# Antibody recognition of a Pseudomonas acyl carrier protein

The target, acyl carrier protein from Pseudomonas: MATKTEIKALLASKYGIKEDDILDDTPLSDIMGSDNKLGSYIKDQFDVELSTGELEGASNVDDLAKLLT

The starting antibody Fv, numbered sequentially along each chain: VH: QVHLVQSGSELKKPGASVKVSCKASGYTFTELSIKWVRQAPGQGLEWMGWIQTVLNFTAYAQGFTGRFVFSLDTSVDTAFLEISSLKTEDTGIYYCATELVYEDSDEYEYINGLGVWGRGTLVTVSS VL: QSVLTQPPSASGTPGQSVNISCSGSSSNIGDKDVYWYQQLPGTAPKLLIYRNNQRPSGVPDRFSGSKSDTSASLAISGLRSEDEADYYCATLPSILEPGLFGGGTKLTVL

All structures and outcomes were computed rather than measured, so every statement about binding is a prediction from a modeled interface.

1. Light L96I, in CDR-L3, was predicted to be beneficial and was carried forward. The starting design had no reliable binding pose, whereas the variant docked with light I96 against target Y15, a helix residue. Isoleucine branches closer to the backbone than leucine and may have fitted the aromatic ring better, although there were no earlier contacts to compare.

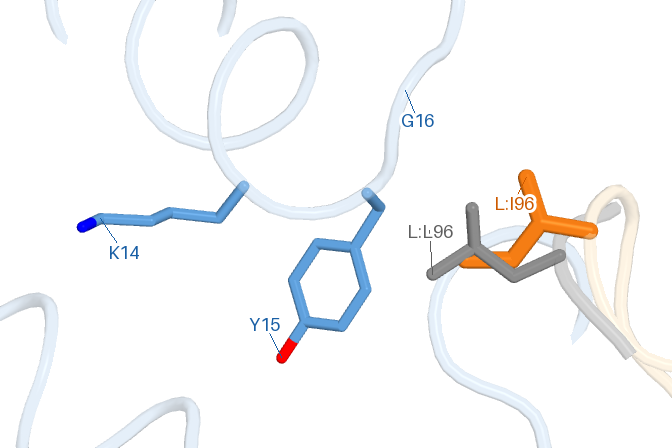
Light L96I beside target K14, Y15 and G16, with the old side chain gray, the new one orange and target residues blue. In every panel, a dashed line is a polar contact in that particular model; only those that persist from model to model count as bonds in the text.

2. Heavy L55T and F57G in CDR-H2, together with light P93I in CDR-L3, ranked worse than the best design so far and were dropped. Heavy L55 had packed against target L23, light P93 had grazed target S29 and G33, and heavy F57 had lacked a stable partner. The variant could not be placed with confidence, perhaps through lost hydrophobic contact or looser loops.

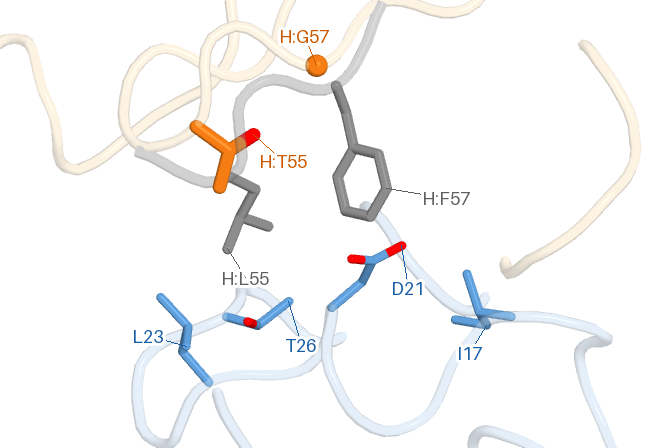
Heavy L55T and F57G, superimposed on the earlier pose, near target I17, D21, L23 and T26.

3. Light D33Y, in CDR-L1, was predicted to be neutral and was not retained. Tyrosine preserved both hydrogen bonds to target S34 and added packing against target N36. Light Y35 and L92, however, stopped packing on target S34, which may have cancelled the gain.

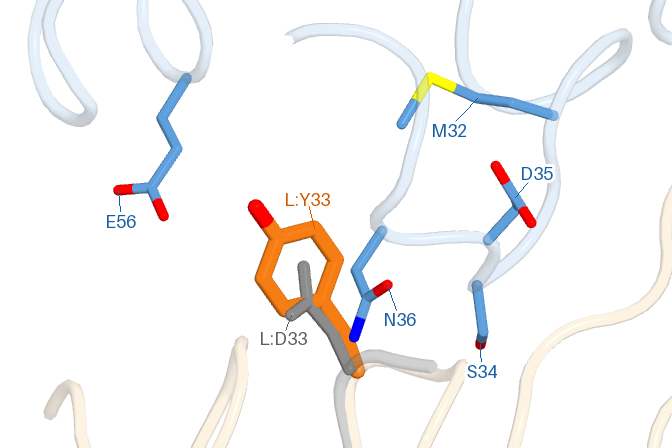
Light D33Y with target M32, S34, D35, N36 and E56.

4. Combining heavy T53P in CDR-H2 with light K32H in CDR-L1 ranked better, and both were kept. Heavy position 53 made no consistent contact as either residue. Light K32 had packed on target S34 and bonded to target N36, but lay near the like charge of target K37. The largely uncharged histidine hydrogen-bonded to, and packed against, target S34 and D35. Light I95 also reached target I31, while two other contacts with target S34 lapsed. Relief of repulsion plausibly helped, though neither mutation was tested alone.

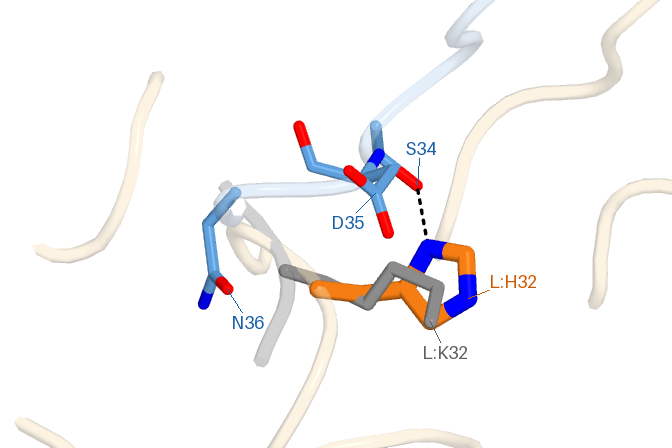
Light K32H with target S34, D35 and N36.

5. The CDR-L1 mutation light D31T was predicted to be deleterious and was discarded. Aspartate had packed against target K37 and formed a salt bridge with it. Threonine retained only the main-chain hydrogen bond to target N36. Although light Y35 regained contact with target S34, the result suggested that a negative charge was valuable opposite this lysine.

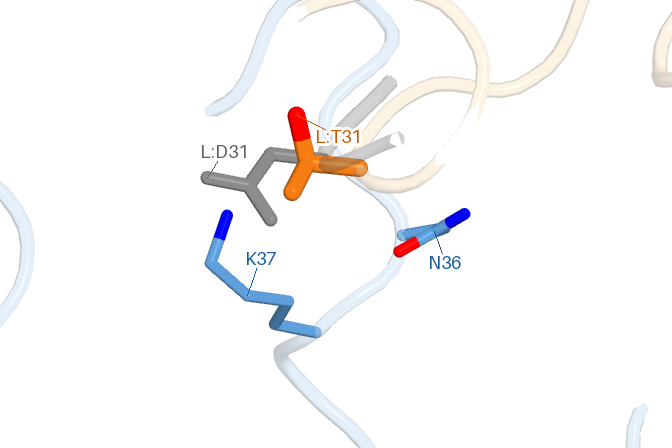
Light D31T with target N36 and K37.

6. A variant carrying light H32K in CDR-L1 and light I96R and E97K in CDR-L3 ranked worse, leaving the best design so far unchanged. Lysine at light 32 gave up histidine's contacts with target D35, and light I95 left target I31. Light R96 still packed on target Y15 and added target G16, while light 97 had no steady partner before or after. Added positive charge may have been unfavorable, but the three effects could not be separated.

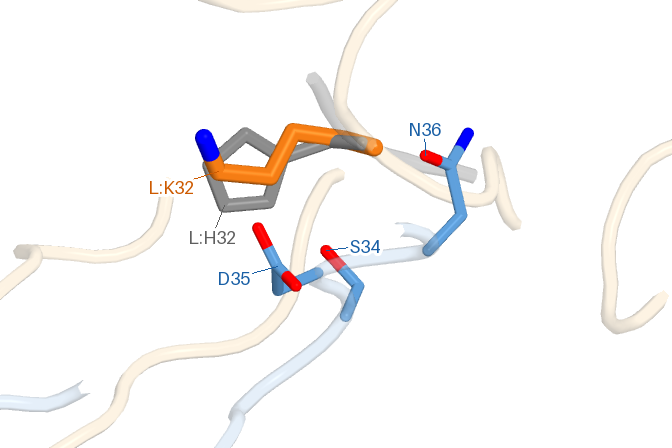
Light H32K with target S34, D35 and N36.

7. With heavy E31R in CDR-H1, heavy F57R in CDR-H2 and light Q54K in CDR-L2, the design ranked far better, and all three were adopted. None of the old residues had held a stable contact. Now heavy R31 hydrogen-bonded to target S59, heavy R57 brushed target I17 and D21, and light K54 formed a salt bridge with target E56. Heavy N112 lost a bond to target G33. The shift toward positive charge probably suited this acidic protein.

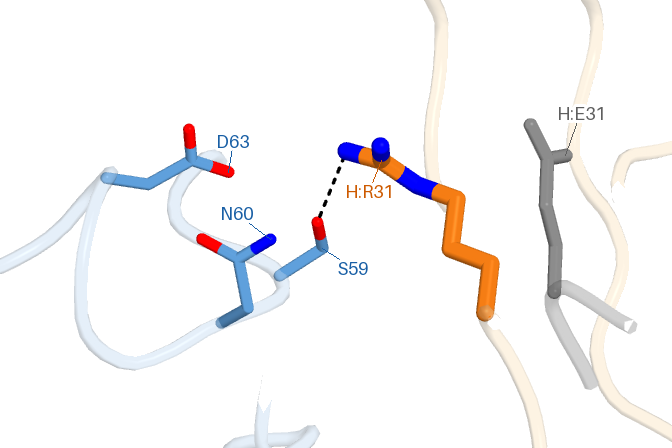
Heavy E31R with target S59, N60 and D63.

8. Heavy R31T, with light L92H and S94L in CDR-L3, was predicted to be strongly deleterious and was rejected. Heavy R31 had bonded to target S59, light L92 had packed on target G33 and S34, and light S94 had rested against target M32. No dependable pose remained. Crowding at the target's loop or loss of the arginine could each have contributed.

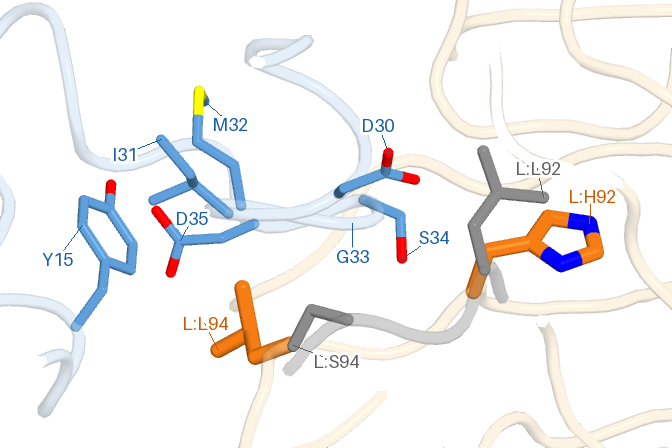
Light S94L and L92H, superimposed on the earlier pose, near target Y15 and the D30–D35 segment.

9. Light D33Y, R51F and I95F, one in each light-chain CDR, together ranked better and were carried forward. Light Y33 kept the main-chain bond to target S34 and packed against target S34, D35, N36 and E56. Light F51 packed on target E56, as arginine had. Light F95 retained target I17 but gave up isoleucine's contacts with target D30 and I31. The tyrosine's broad coverage may have helped, but it had been neutral alone in variant 3, so any benefit probably depended on its surroundings.

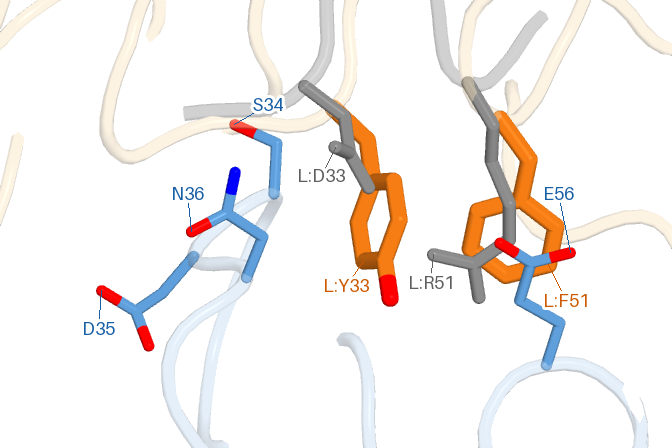
Light D33Y and R51F with target S34, D35, N36 and E56.

10. Heavy V54F, in CDR-H2, ranked about level with the best design so far and was not kept. Both side chains packed against target L23, and heavy Q52 lost its packing on target D30. The larger ring found no new partner, suggesting that valine was sufficient.

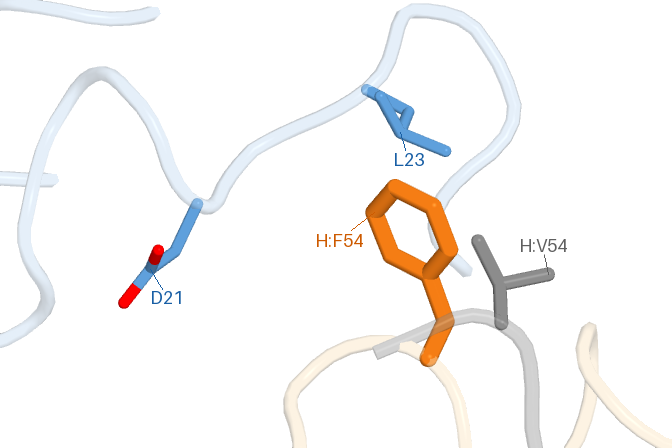
Heavy V54F with target D21 and L23.

11. Heavy L55K, also in CDR-H2, ranked worse and was set aside. Leucine had by then been packing against target D21, while lysine lay on target L23 and formed no salt bridge. A charged side chain probably suited that hydrophobic neighbor poorly, despite the acidic residues nearby.

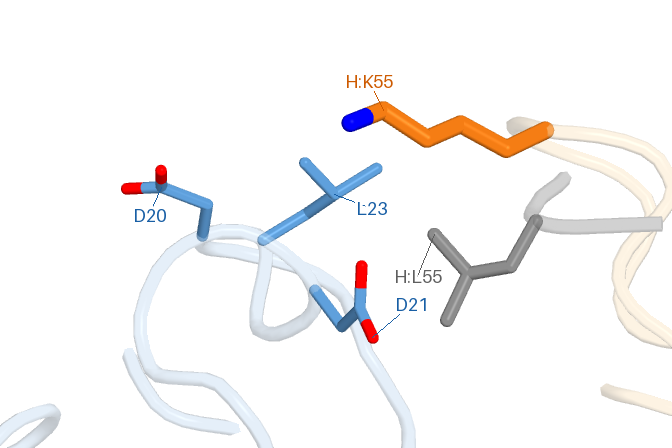
Heavy L55K with target D20, D21 and L23.

12. The CDR-L3 pair light T91H and L92Q was predicted to be deleterious and was dropped. Histidine packed on target S34, which threonine had only grazed. Glutamine, however, lost leucine's packing on target G33 and S34 and one of its two hydrogen bonds. Heavy W50 and Q52 also stopped packing on target D30, although light F95 gained contacts there. A poorer fit against the target's loop was a plausible cause.

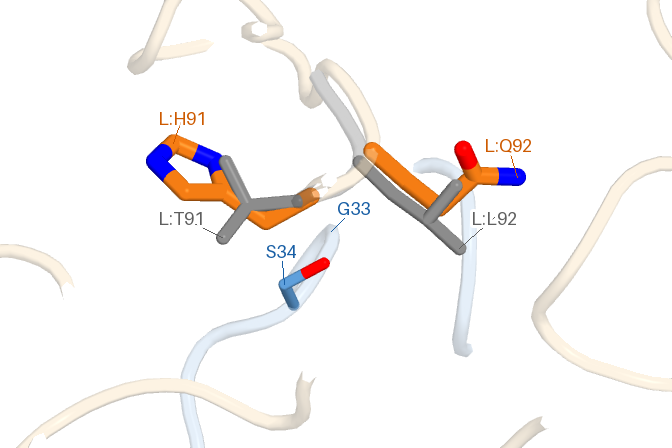
Light L92Q and T91H with target G33 and S34.

13. Restoring two starting residues through heavy R31E and light Y33D ranked far worse, and the reversal was not kept. Heavy R31 had been just touching target P27, and glutamate also approached the like-charged target D25. Light D33 held the main-chain bond to target S34 but lost all the tyrosine's packing, including that on target D35 and E56. Both mutations brought negative charge toward acidic patches, so repulsion probably added to the lost contact.

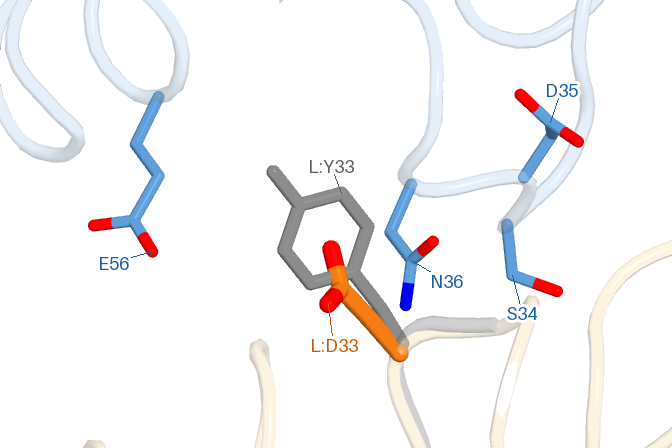
Light Y33D with target S34, D35, N36 and E56.

14. For heavy S33D in CDR-H1 combined with light D31L and I96F, the prediction was strongly deleterious, and none was retained. The old residues had supplied, respectively, a hydrogen bond to target D30, the salt bridge to target K37 and packing on target Y15. The variant had no well-defined pose. Setting one aspartate against another may have compounded the removal of the salt bridge.

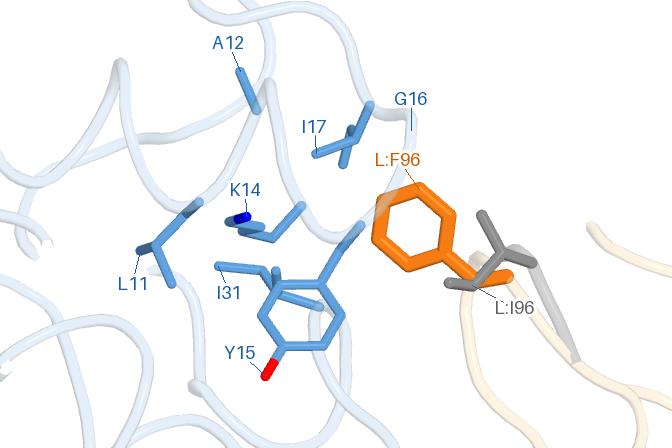
Light I96F, superimposed on the earlier pose, near target Y15, I17, I31 and their neighbors.

15. Heavy E99D, in CDR-H3, was predicted to be neutral, so glutamate stayed. Either acid hydrogen-bonded to target S29 and sat close to the like charge of target D30. Shortening the side chain apparently changed neither the attraction nor the repulsion.

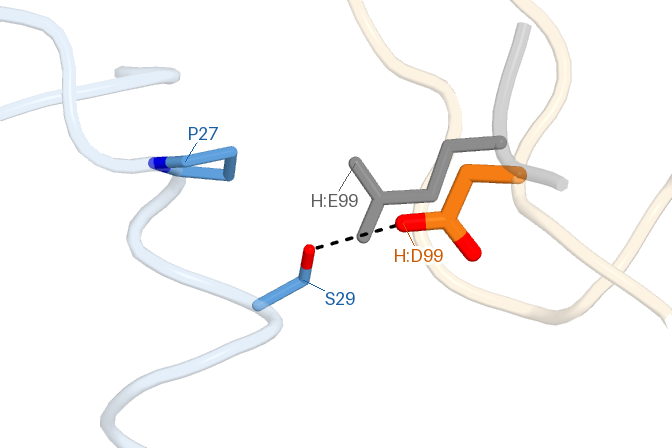
Heavy E99D with target P27 and S29.

16. Heavy L32Y and S33R, adjacent in CDR-H1, ranked far worse and were discarded. Leucine had packed on target P27 and serine had hydrogen-bonded to target D30, but the variant could not be docked reliably. Although arginine complements aspartate in charge, two larger side chains may simply not have fitted.

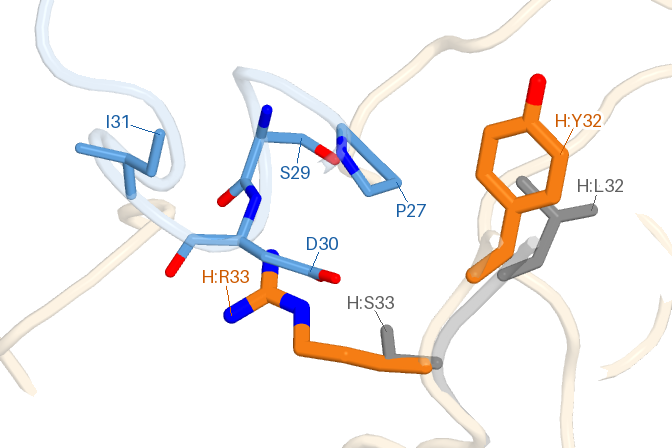
Heavy L32Y and S33R, superimposed on the earlier pose, near target P27, S29, D30 and I31.

17. The CDR-H3 mutation heavy L100E was predicted to be beneficial and was adopted. Neither residue made a steady contact with the target. Elsewhere in the loop, heavy E107 gained a salt bridge to target K66, and heavy Y108 packed on target D25 and bonded to its backbone, while light S94 left target M32. The effect was presumably indirect, through the shape of CDR-H3.

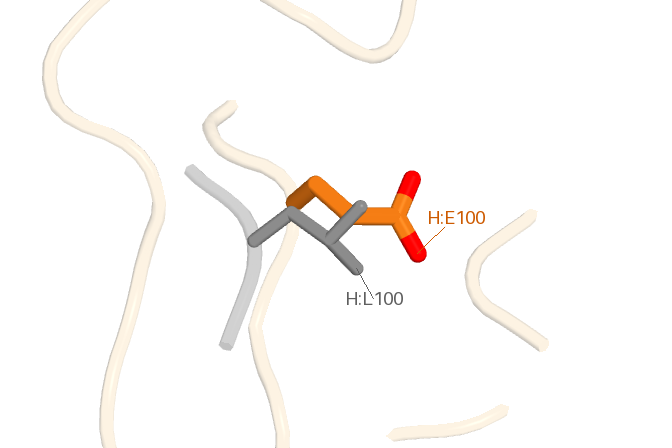
Heavy L100E, with no target residue close enough to be drawn.

18. Light F95L, in CDR-L3, ranked worse and was not kept. Both residues packed against target I17, so the local contacts did not explain the decline. Heavy Y108 lost its contacts with target D25 and S59, hinting that the smaller side chain let the whole interface shift.

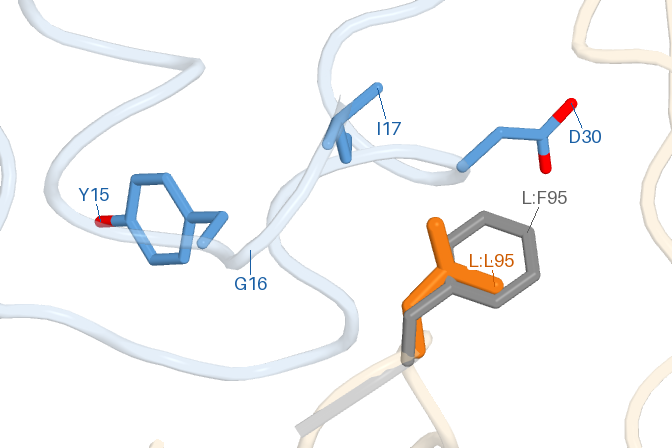
Light F95L with target Y15, G16, I17 and D30.

The best design overall was variant 17, which ranked far better than the start and had a confidently modeled interface. It carried heavy E31R, T53P, F57R and L100E, and light K32H, D33Y, R51F, Q54K, I95F and L96I.

Its sequence: VH: QVHLVQSGSELKKPGASVKVSCKASGYTFTRLSIKWVRQAPGQGLEWMGWIQPVLNRTAYAQGFTGRFVFSLDTSVDTAFLEISSLKTEDTGIYYCATEEVYEDSDEYEYINGLGVWGRGTLVTVSS VL: QSVLTQPPSASGTPGQSVNISCSGSSSNIGDHYVYWYQQLPGTAPKLLIYFNNKRPSGVPDRFSGSKSDTSASLAISGLRSEDEADYYCATLPSFIEPGLFGGGTKLTVL

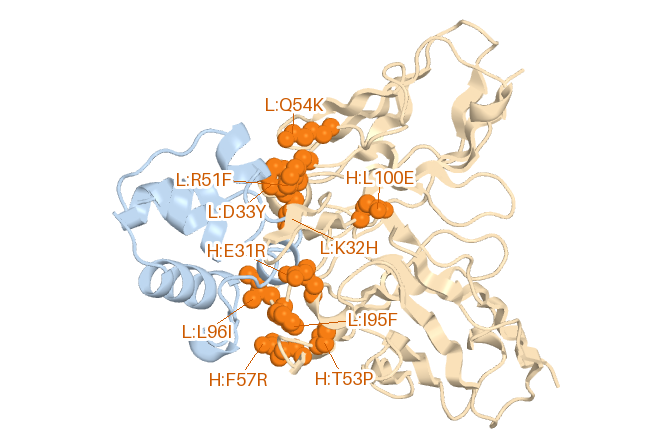
The final complex, with the target pale blue, the antibody pale orange and side chains that differ from the start as orange spheres.

The predictions favored a binder that gripped the target from P27 to K37. Target D30 took hydrogen bonds from the small heavy S33 and from heavy Q52, and a salt bridge from heavy K35. Heavy L32 and Y110 covered target P27, and heavy Y108 reached target D25 and S59. The target's G33–N36 loop was held by backbone hydrogen bonds and by packing from light H32, Y33 and L92. Hydrophobic side chains suited the edges, with light I96 on target Y15, an aromatic light F95 on target I17 and heavy V54 on target L23.

Charge was favored where it met a specific partner: heavy R31 with target D25, light K54 with target E56, light D31 with target K37 and heavy E107 with target K66. The predictions argued against removing the acid at light 31 or placing lysine at heavy 55. On the weaker evidence of combined mutations, they also disfavored acids facing the target's acidic patches, larger side chains at heavy 32 and 33, and polar replacements for light L92.